Target: a cytochrome b5 heme-binding domain-containing protein from Sordariomycetes.

Target sequence: MTARPSVTATDEPRSIDRFTPDSRVSPRAVHVFTHSSTMSNQYSVADVAKHKDESNGMWIIVDSGVYDITNFLDEHPGGPKILKRMAGKDSSKQFWKYHNEKVLEKYGDKLKVGTVKEQAKL

Starting nanobody, numbered sequentially along the chain: QVQLVESGGGLVRPGGSLRLSCAASGSLSKNAVMGWYRQAPGKQRELVARILSLNSTVYADSVKGRFTISRDNAKNAVYLQMNSLKPEDTAVYYCNAGEFRRGDDDYWGQGTQVTVSS

Modelled complex:
Amino acid sequence: MTARPSVTATDEPRSIDRFTPDSRVSPRAVHVFTHSSTMSNQYSVADVAKHKDESNGMWIIVDSGVYDITNFLDEHPGGPKILKRMAGKDSSKQFWKYHNEKVLEKYGDKLKVGTVKEQAKL
Amino acid sequence: QVQLVESGGGLVRPGGSLRLSCAASGSLSKNAVMGWYRQAPGKQRELVARILSLNSTVYADSVKGRFTISRDNAKNAVYLQMNSLKPEDTAVYYCNAGEFRRGDDDYWGQGTQVTVSS
């Protein structure tokens, strides 16, 4: 008997009210227990900026998510050029201009490396 | 057509180490994302570690600092070094490889049992 596991476990299901990744997401994310086995790598904007070419890896930011698109360049339906241009940068505006949340759900799971670290402001 | 074959599971005492290996046979894309999942009895399967490129890996919080995923691109193989093992790590561990061109088609190994018991 071959056991084929489901792929629905261990993603970030409840902290994402898909409609609110805008400027108001932070207060709600703090209040809820969501402690199934989760992944919580955090990167500063400066950390992501180092990942702007193939030798260092190509990463982009979409909202709070950080995505490694290095091995996705040749698989991207819109071509590699826009991804290379956005590498190391916040591409939220460009992403939402051309995509909806289902695109991020479909490809983001395989590409997500973490979230943007909240920077202390003082 | 791709087959994933895991090895390296077994019985180990708490604090011990194991190294899992997964070799892909067939024509797996070099752009595929590879990783390890696990499923304990009575629980849903969970992601343990994923390697997206040479410069990025992702770990579940429960294994961070104890487990290390690595990939040998020449062999199309992925490894999971598991140190400081705990009874809570007891599970069947599955190798996974995901390609982009075939929609949601992931490849899964049959699993290898890891048992951590005093």

All structures and outcomes below are computed predictions, and none has been checked by experiment.

## Variant 1: S53->R/Y59->P

Both edits are in the binder's CDR2, where S53 hydrogen-bonds to target D68 and Y59 only grazes target T38 and M39. The variant is predicted to bind worse than the starting design. R53 loses the D68 bond and bonds through its backbone to target N71, while P59 stays peripheral. Losing the small hydroxyl beside D68 may be the cost, though proline could also disturb the backbone.

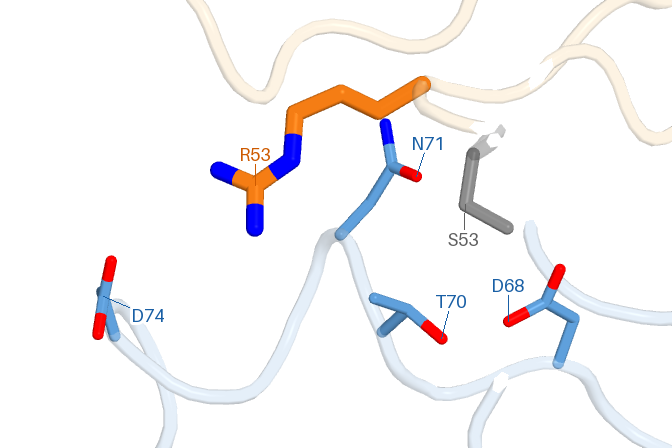
S53->R near target D68, T70, N71 and D74, with the old side chain gray, the new one orange and target residues blue. In every panel, a dashed line is a polar contact in that particular model; the description keeps to bonds found in a majority of the models.

## Variant 2: R50->K/N55->I

In CDR2, R50 hydrogen-bonds to the backbone of target D109. Binder N55 bonds to the backbone of target S55 and rests against target N56 and G57. Predicted binding is essentially unchanged, and the starting design stays. K50 bonds to the target backbone at D109, K110 and K112, while I55 keeps only the N56 contact. Either both edits are tolerated or their effects cancel.

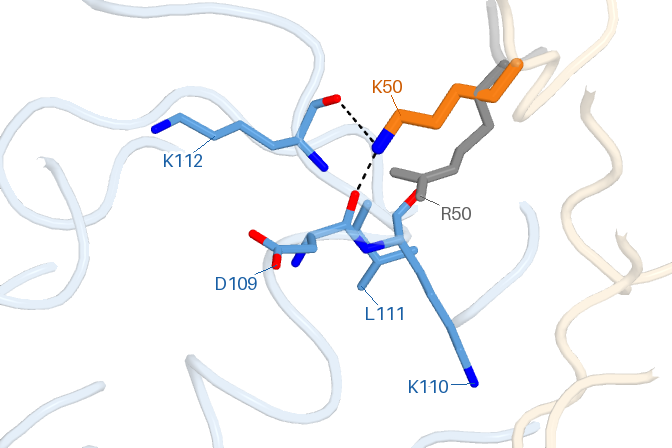
R50->K beside target D109, K110, L111 and K112.

## Variant 3: V33->P

V33 in CDR1 lies against target K110. The variant scores below the starting design and is dropped. P33 hardly reaches K110, and as the binder moves, its S56 loses a hydrogen bond to target D68, although its S53 gains bonds to target D68 and T70. Proline's rigid backbone probably changes how the loops sit.

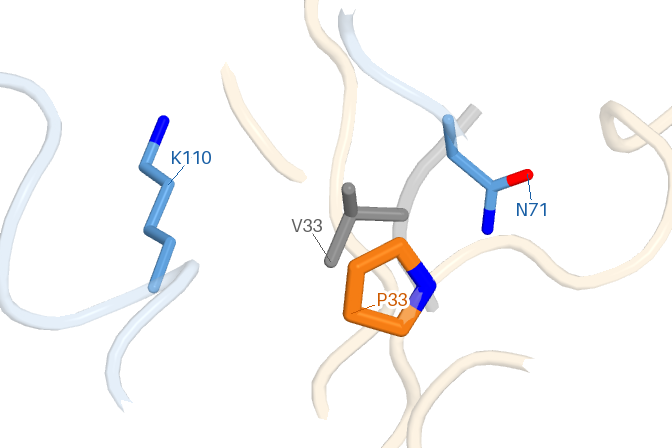
V33->P with target N71 and K110.

## Variant 4: L52->I

L52 in CDR2 sits against target D68, L111 and V113, and its backbone bonds to target N71. Predicted binding is improved, making this the best design so far. I52 touches the same patch in an adjusted pose, without the N71 bond. The contacts do not explain the gain, but a beta-branched side chain may fit the hydrophobic surface of L111 and V113 more snugly.

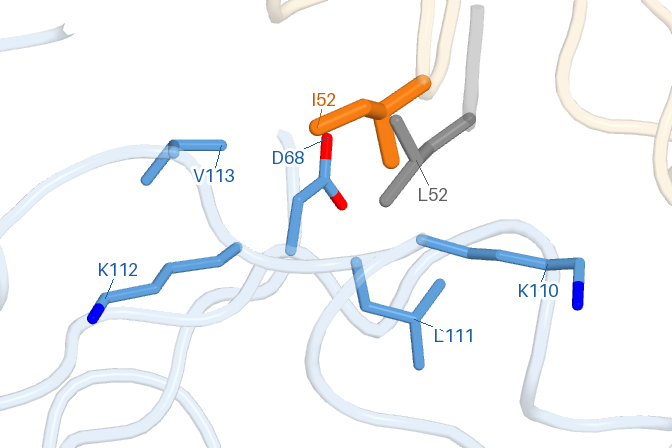
L52->I against target D68, L111 and V113.

## Variant 5: I52->R/S53->G

Binder I52 covers target D68, L111 and V113, and its neighbour S53 bonds to D68. By the model, this variant is far less likely to bind than the best design so far, and it is discarded. It has no reliable placement from which to read contacts. Arginine plausibly brings too much bulk and charge to a hydrophobic patch while glycine removes the hydroxyl, but the effects cannot be separated.

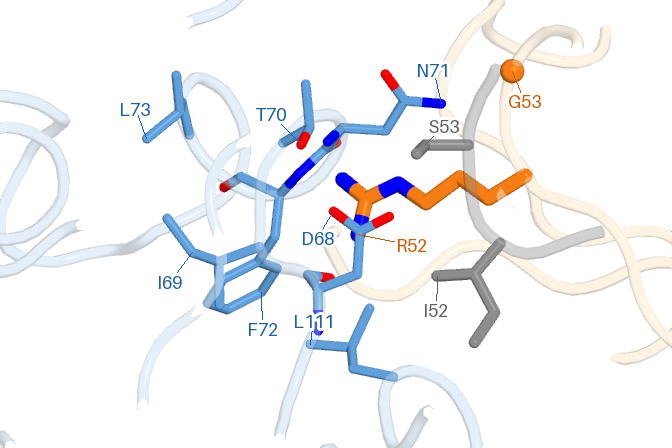
I52->R/S53->G laid onto the earlier design's pose, near target D68, N71 and L111.

## Variant 6: R50->T/F100->G

Binder R50 now forms a salt bridge with target D109 as well as bonding to its backbone. F100 in CDR3 nestles among target F72, E75, Y107, K110 and L111. Predicted binding is greatly reduced, so neither edit is kept. The model cannot dock this variant with confidence. Removing a charge pair and a large aromatic surface together probably leaves too little to hold the loops on the target.

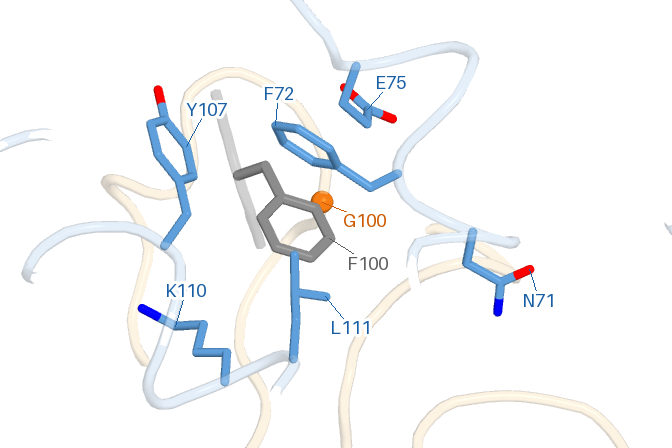
F100->G laid onto the earlier design's pose, among target F72, E75, Y107 and L111.

## Variant 7: N55->D/F100->G

Binder N55 contacts the target loop from S55 to G57, and binder F100 occupies the site around target F72 and Y107. The variant scores far below the best design so far. Neither new residue holds a lasting contact, and the binder settles differently, bringing its R50 near the like-charged target K110. The missing ring is a plausible cause, though aspartate, which lacks asparagine's hydrogen-bond donor, may contribute.

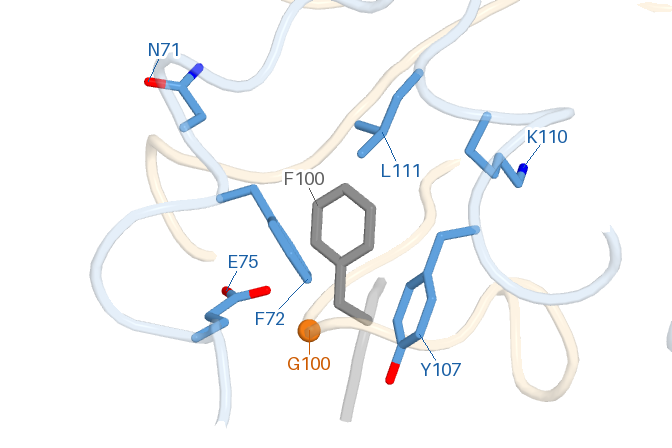
F100->G with target F72, E75, Y107, K110 and L111.

## Variant 8: R101->K

R101 in CDR3 only brushes target E75. The variant scores about level with the best design so far and is not adopted. K101 makes the same marginal contact, as might be expected of an edit that preserves charge at the edge of the interface.

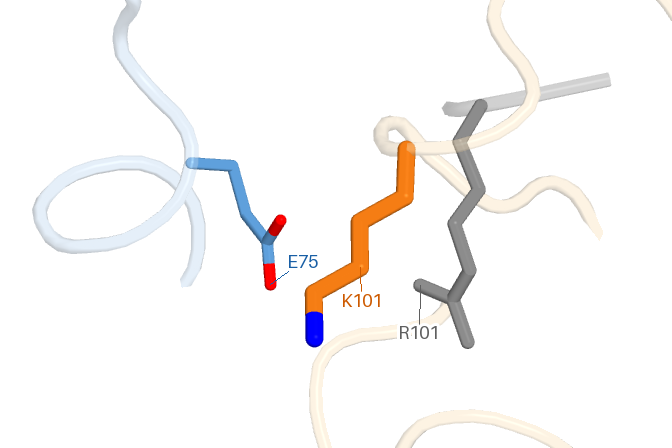
R101->K near target E75.

## Variant 9: N55->D/G98->R

Binder N55 bonds to the backbone of target S55, and G98 in CDR3 lies just within reach of target K110. This variant is predicted to bind far worse and is set aside. Its position on the target is too uncertain to assign contacts. R98 might be repelled by K110, and D55 cannot donate a side-chain hydrogen bond, so either edit could be responsible.

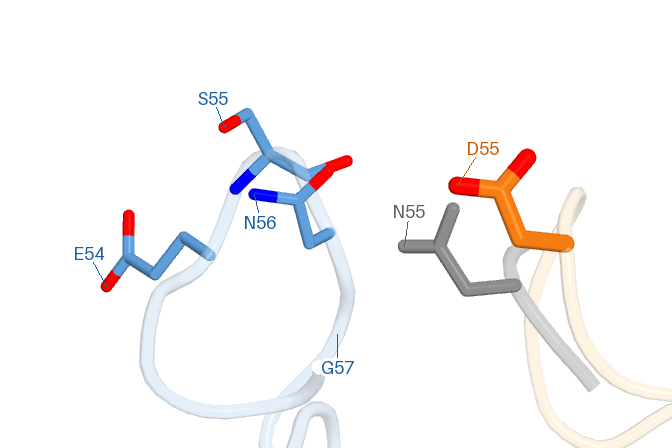
N55->D laid onto the earlier design's pose, beside target E54, S55, N56 and G57.

## Variant 10: N31->K/L54->S

N31 in CDR1 leans on target N71 and hydrogen-bonds to target E75, while L54 in CDR2 has no consistent partner. Predicted binding is about the same, and neither edit is carried forward. K31 keeps the N71 contact and trades the E75 bond for a salt bridge with target D74. S54 remains unengaged. One polar interaction seems to replace another of similar value.

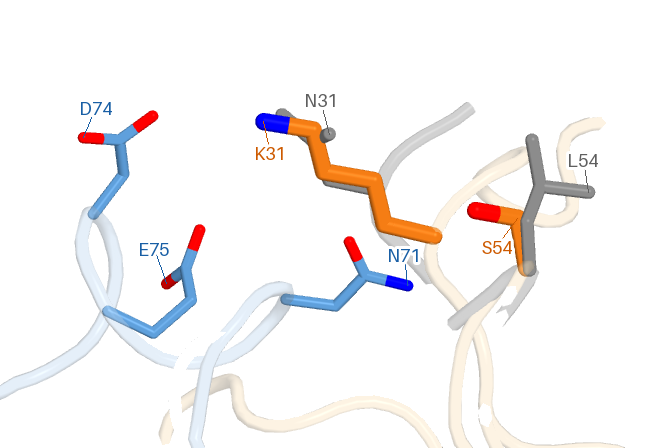
N31->K/L54->S with target N71, D74 and E75.

## Variant 11: S56->N

S56 in CDR2 touches target W59 and D68 and hydrogen-bonds to the latter. The model rates this variant less likely to bind than the best design so far. The asparagine still bonds to D68 but loses W59 as the binder moves. Its longer amide side chain may fit this spot less well than a compact hydroxyl.

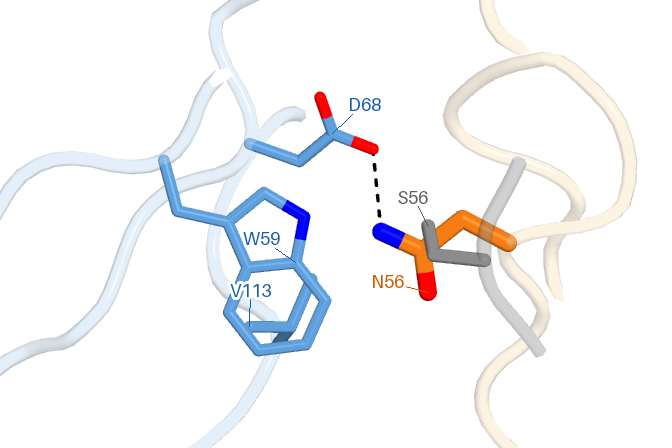
S56->N beside target W59, D68 and V113.

## Variant 12: S56->T/G98->F

Binder S56 contacts target W59 and D68, while binder G98 offers target K110 almost no surface. The variant is predicted to bind better and becomes the best design so far, with I52 retained. T56 hydrogen-bonds to both W59 and D68 and reaches target V113. F98 lies against target Y107 and K110, while binder F100 gives up K110. Threonine adds a methyl group without losing the hydroxyl, and phenylalanine can cover a tyrosine ring and a lysine's aliphatic stem. Both may help, but neither is tested alone.

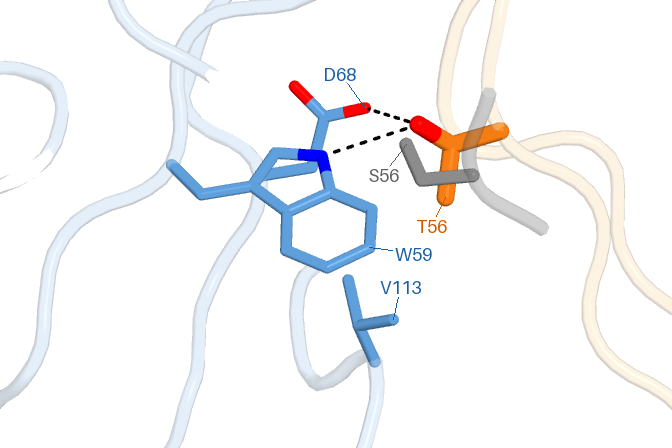
S56->T beside target W59, D68 and V113.

## Variant 13: N31->K

In the new best design so far, binder N31 simply rests on target N71. Predicted binding is effectively unchanged, so N31 stays. K31 adds a backbone hydrogen bond to N71 and a salt bridge with target D74. Such a charge pair may barely repay the cost of shedding water and ordering a flexible lysine.

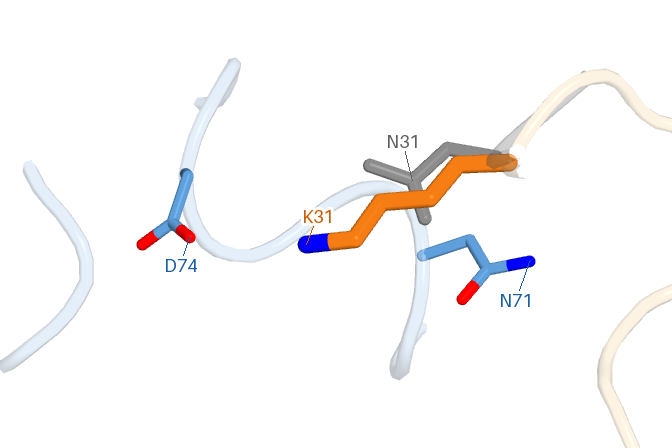
N31->K near target N71 and D74, with the old binder laid onto the new pose.

## Variant 14: S53->N/F100->M

Binder S53 bonds to target D68, and binder F100 now contacts target N71, F72, E75, Y107 and L111. Predicted binding is reduced, and the edits are dropped. N53 preserves the D68 bond, but M100 misses N71 and Y107. Elsewhere, binder I52 loses target V113 and binder T56 loses its bond to target W59. Methionine may fill the site less fully than a ring, or the larger N53 may displace CDR2.

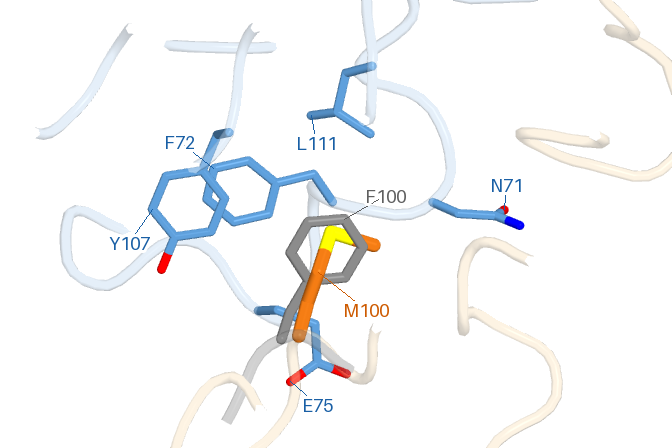
F100->M among target N71, F72, E75, Y107 and L111, with the old binder laid onto the new pose.

## Variant 15: A32->P/R50->L

A32 in CDR1 skims target N71. Binder R50 holds target D109 by a salt bridge and a bond to its backbone, and lies against the like-charged target K110. The variant scores below the best design so far. L50 keeps only the K110 contact, P32 has no stable partner, and binder I52 slips off target V113. Losing D109 may outweigh any relief of repulsion, though proline could also distort CDR1.

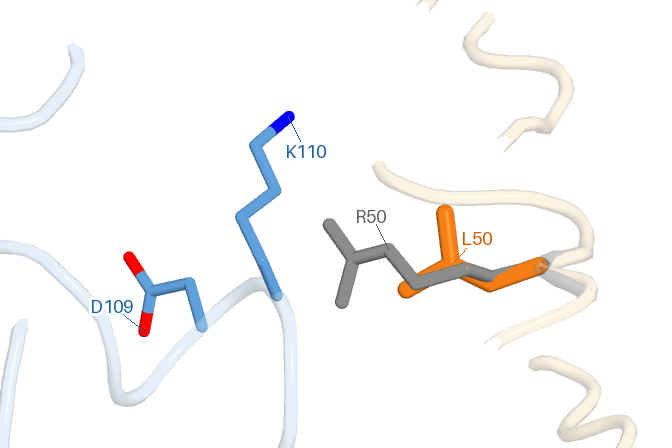
R50->L beside target D109 and K110, with the old binder laid onto the new pose.

## Variant 16: I52->T/Y59->A

Binder I52 sits on target D68, L111 and V113, whereas binder Y59 makes only glancing contact with target M39. The variant is far less likely to bind, by the model, and is not kept. T52 loses the hydrophobic patch and scarcely meets D68, while A59 stays marginal. Binder S53 also loses its D68 bond, and binder R50 its salt bridge with target D109. A smaller, polar residue at 52 probably unseats CDR2, although Y59->A may share the blame.

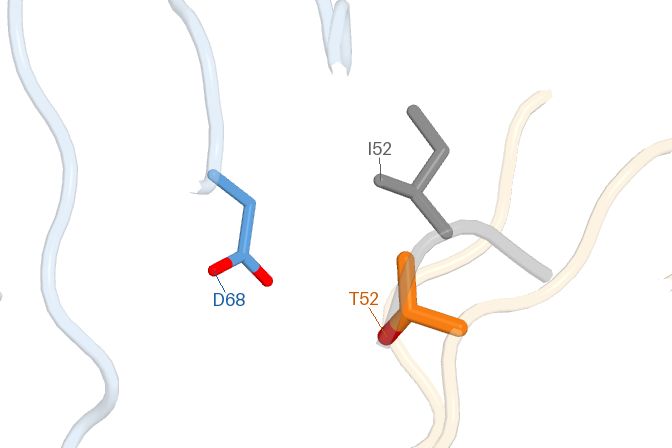
I52->T near target D68, with the old binder laid onto the new pose.

## Variant 17: R101->K

R101 in CDR3 now has no persistent contact with the target. Predicted binding is about unchanged, and the best design so far stands. K101 is equally unengaged, which suggests that the choice between these basic residues matters little here.

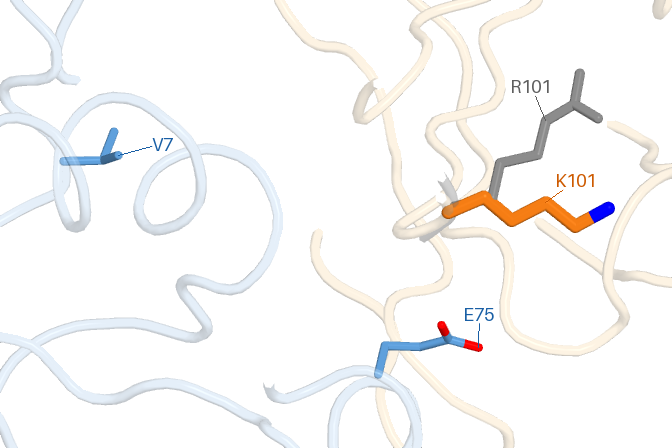
R101->K with target V7 and E75.

## The resulting design

The overall best is variant 12, which carries L52->I/S56->T/G98->F. It is predicted to bind far better than the starting design, and its interface is modelled with confidence.

Final sequence: QVQLVESGGGLVRPGGSLRLSCAASGSLSKNAVMGWYRQAPGKQRELVARIISLNTTVYADSVKGRFTISRDNAKNAVYLQMNSLKPEDTAVYYCNAFEFRRGDDDYWGQGTQVTVSS

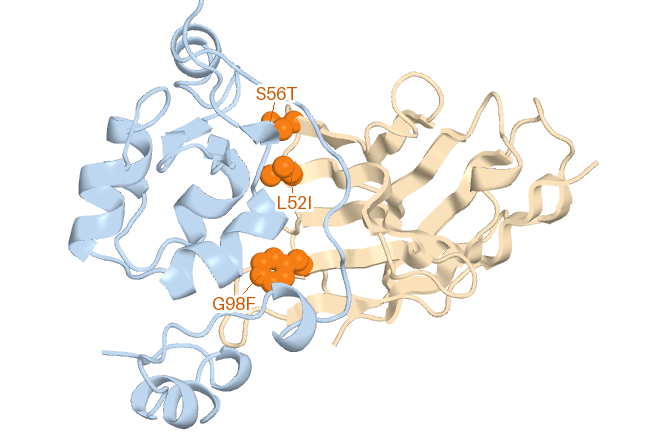
The final complex, with the target pale blue, the binder pale orange and side chains that differ from the start as orange spheres.

## What this target wants

In CDR2, the predictions favor a branched hydrophobic residue at 52, with isoleucine the best tried, against target L111 and V113. Small hydroxyl side chains at binder 53 and 56 suit target D68, and threonine at 56 also engages target W59 and V113. A basic residue at binder 50 suits the region around target D109.

In CDR3, they favor aromatic rings, with F98 against target Y107 and K110 and F100 among target F72, Y107 and L111. Binder D104 and D106 pair with target K106 and K110, and framework residues including R45, D61 and K64 hold the target loop from T34 to N41, though no variant probes these positions.

The predictions argue against proline at binder 33 and asparagine at 56. The largest losses accompany arginine or threonine at 52, glycine at 100, aspartate at 55 and arginine at 98, each tried only alongside another edit. Lysine at 31 or 101 brings no predicted gain, even where it adds a salt bridge.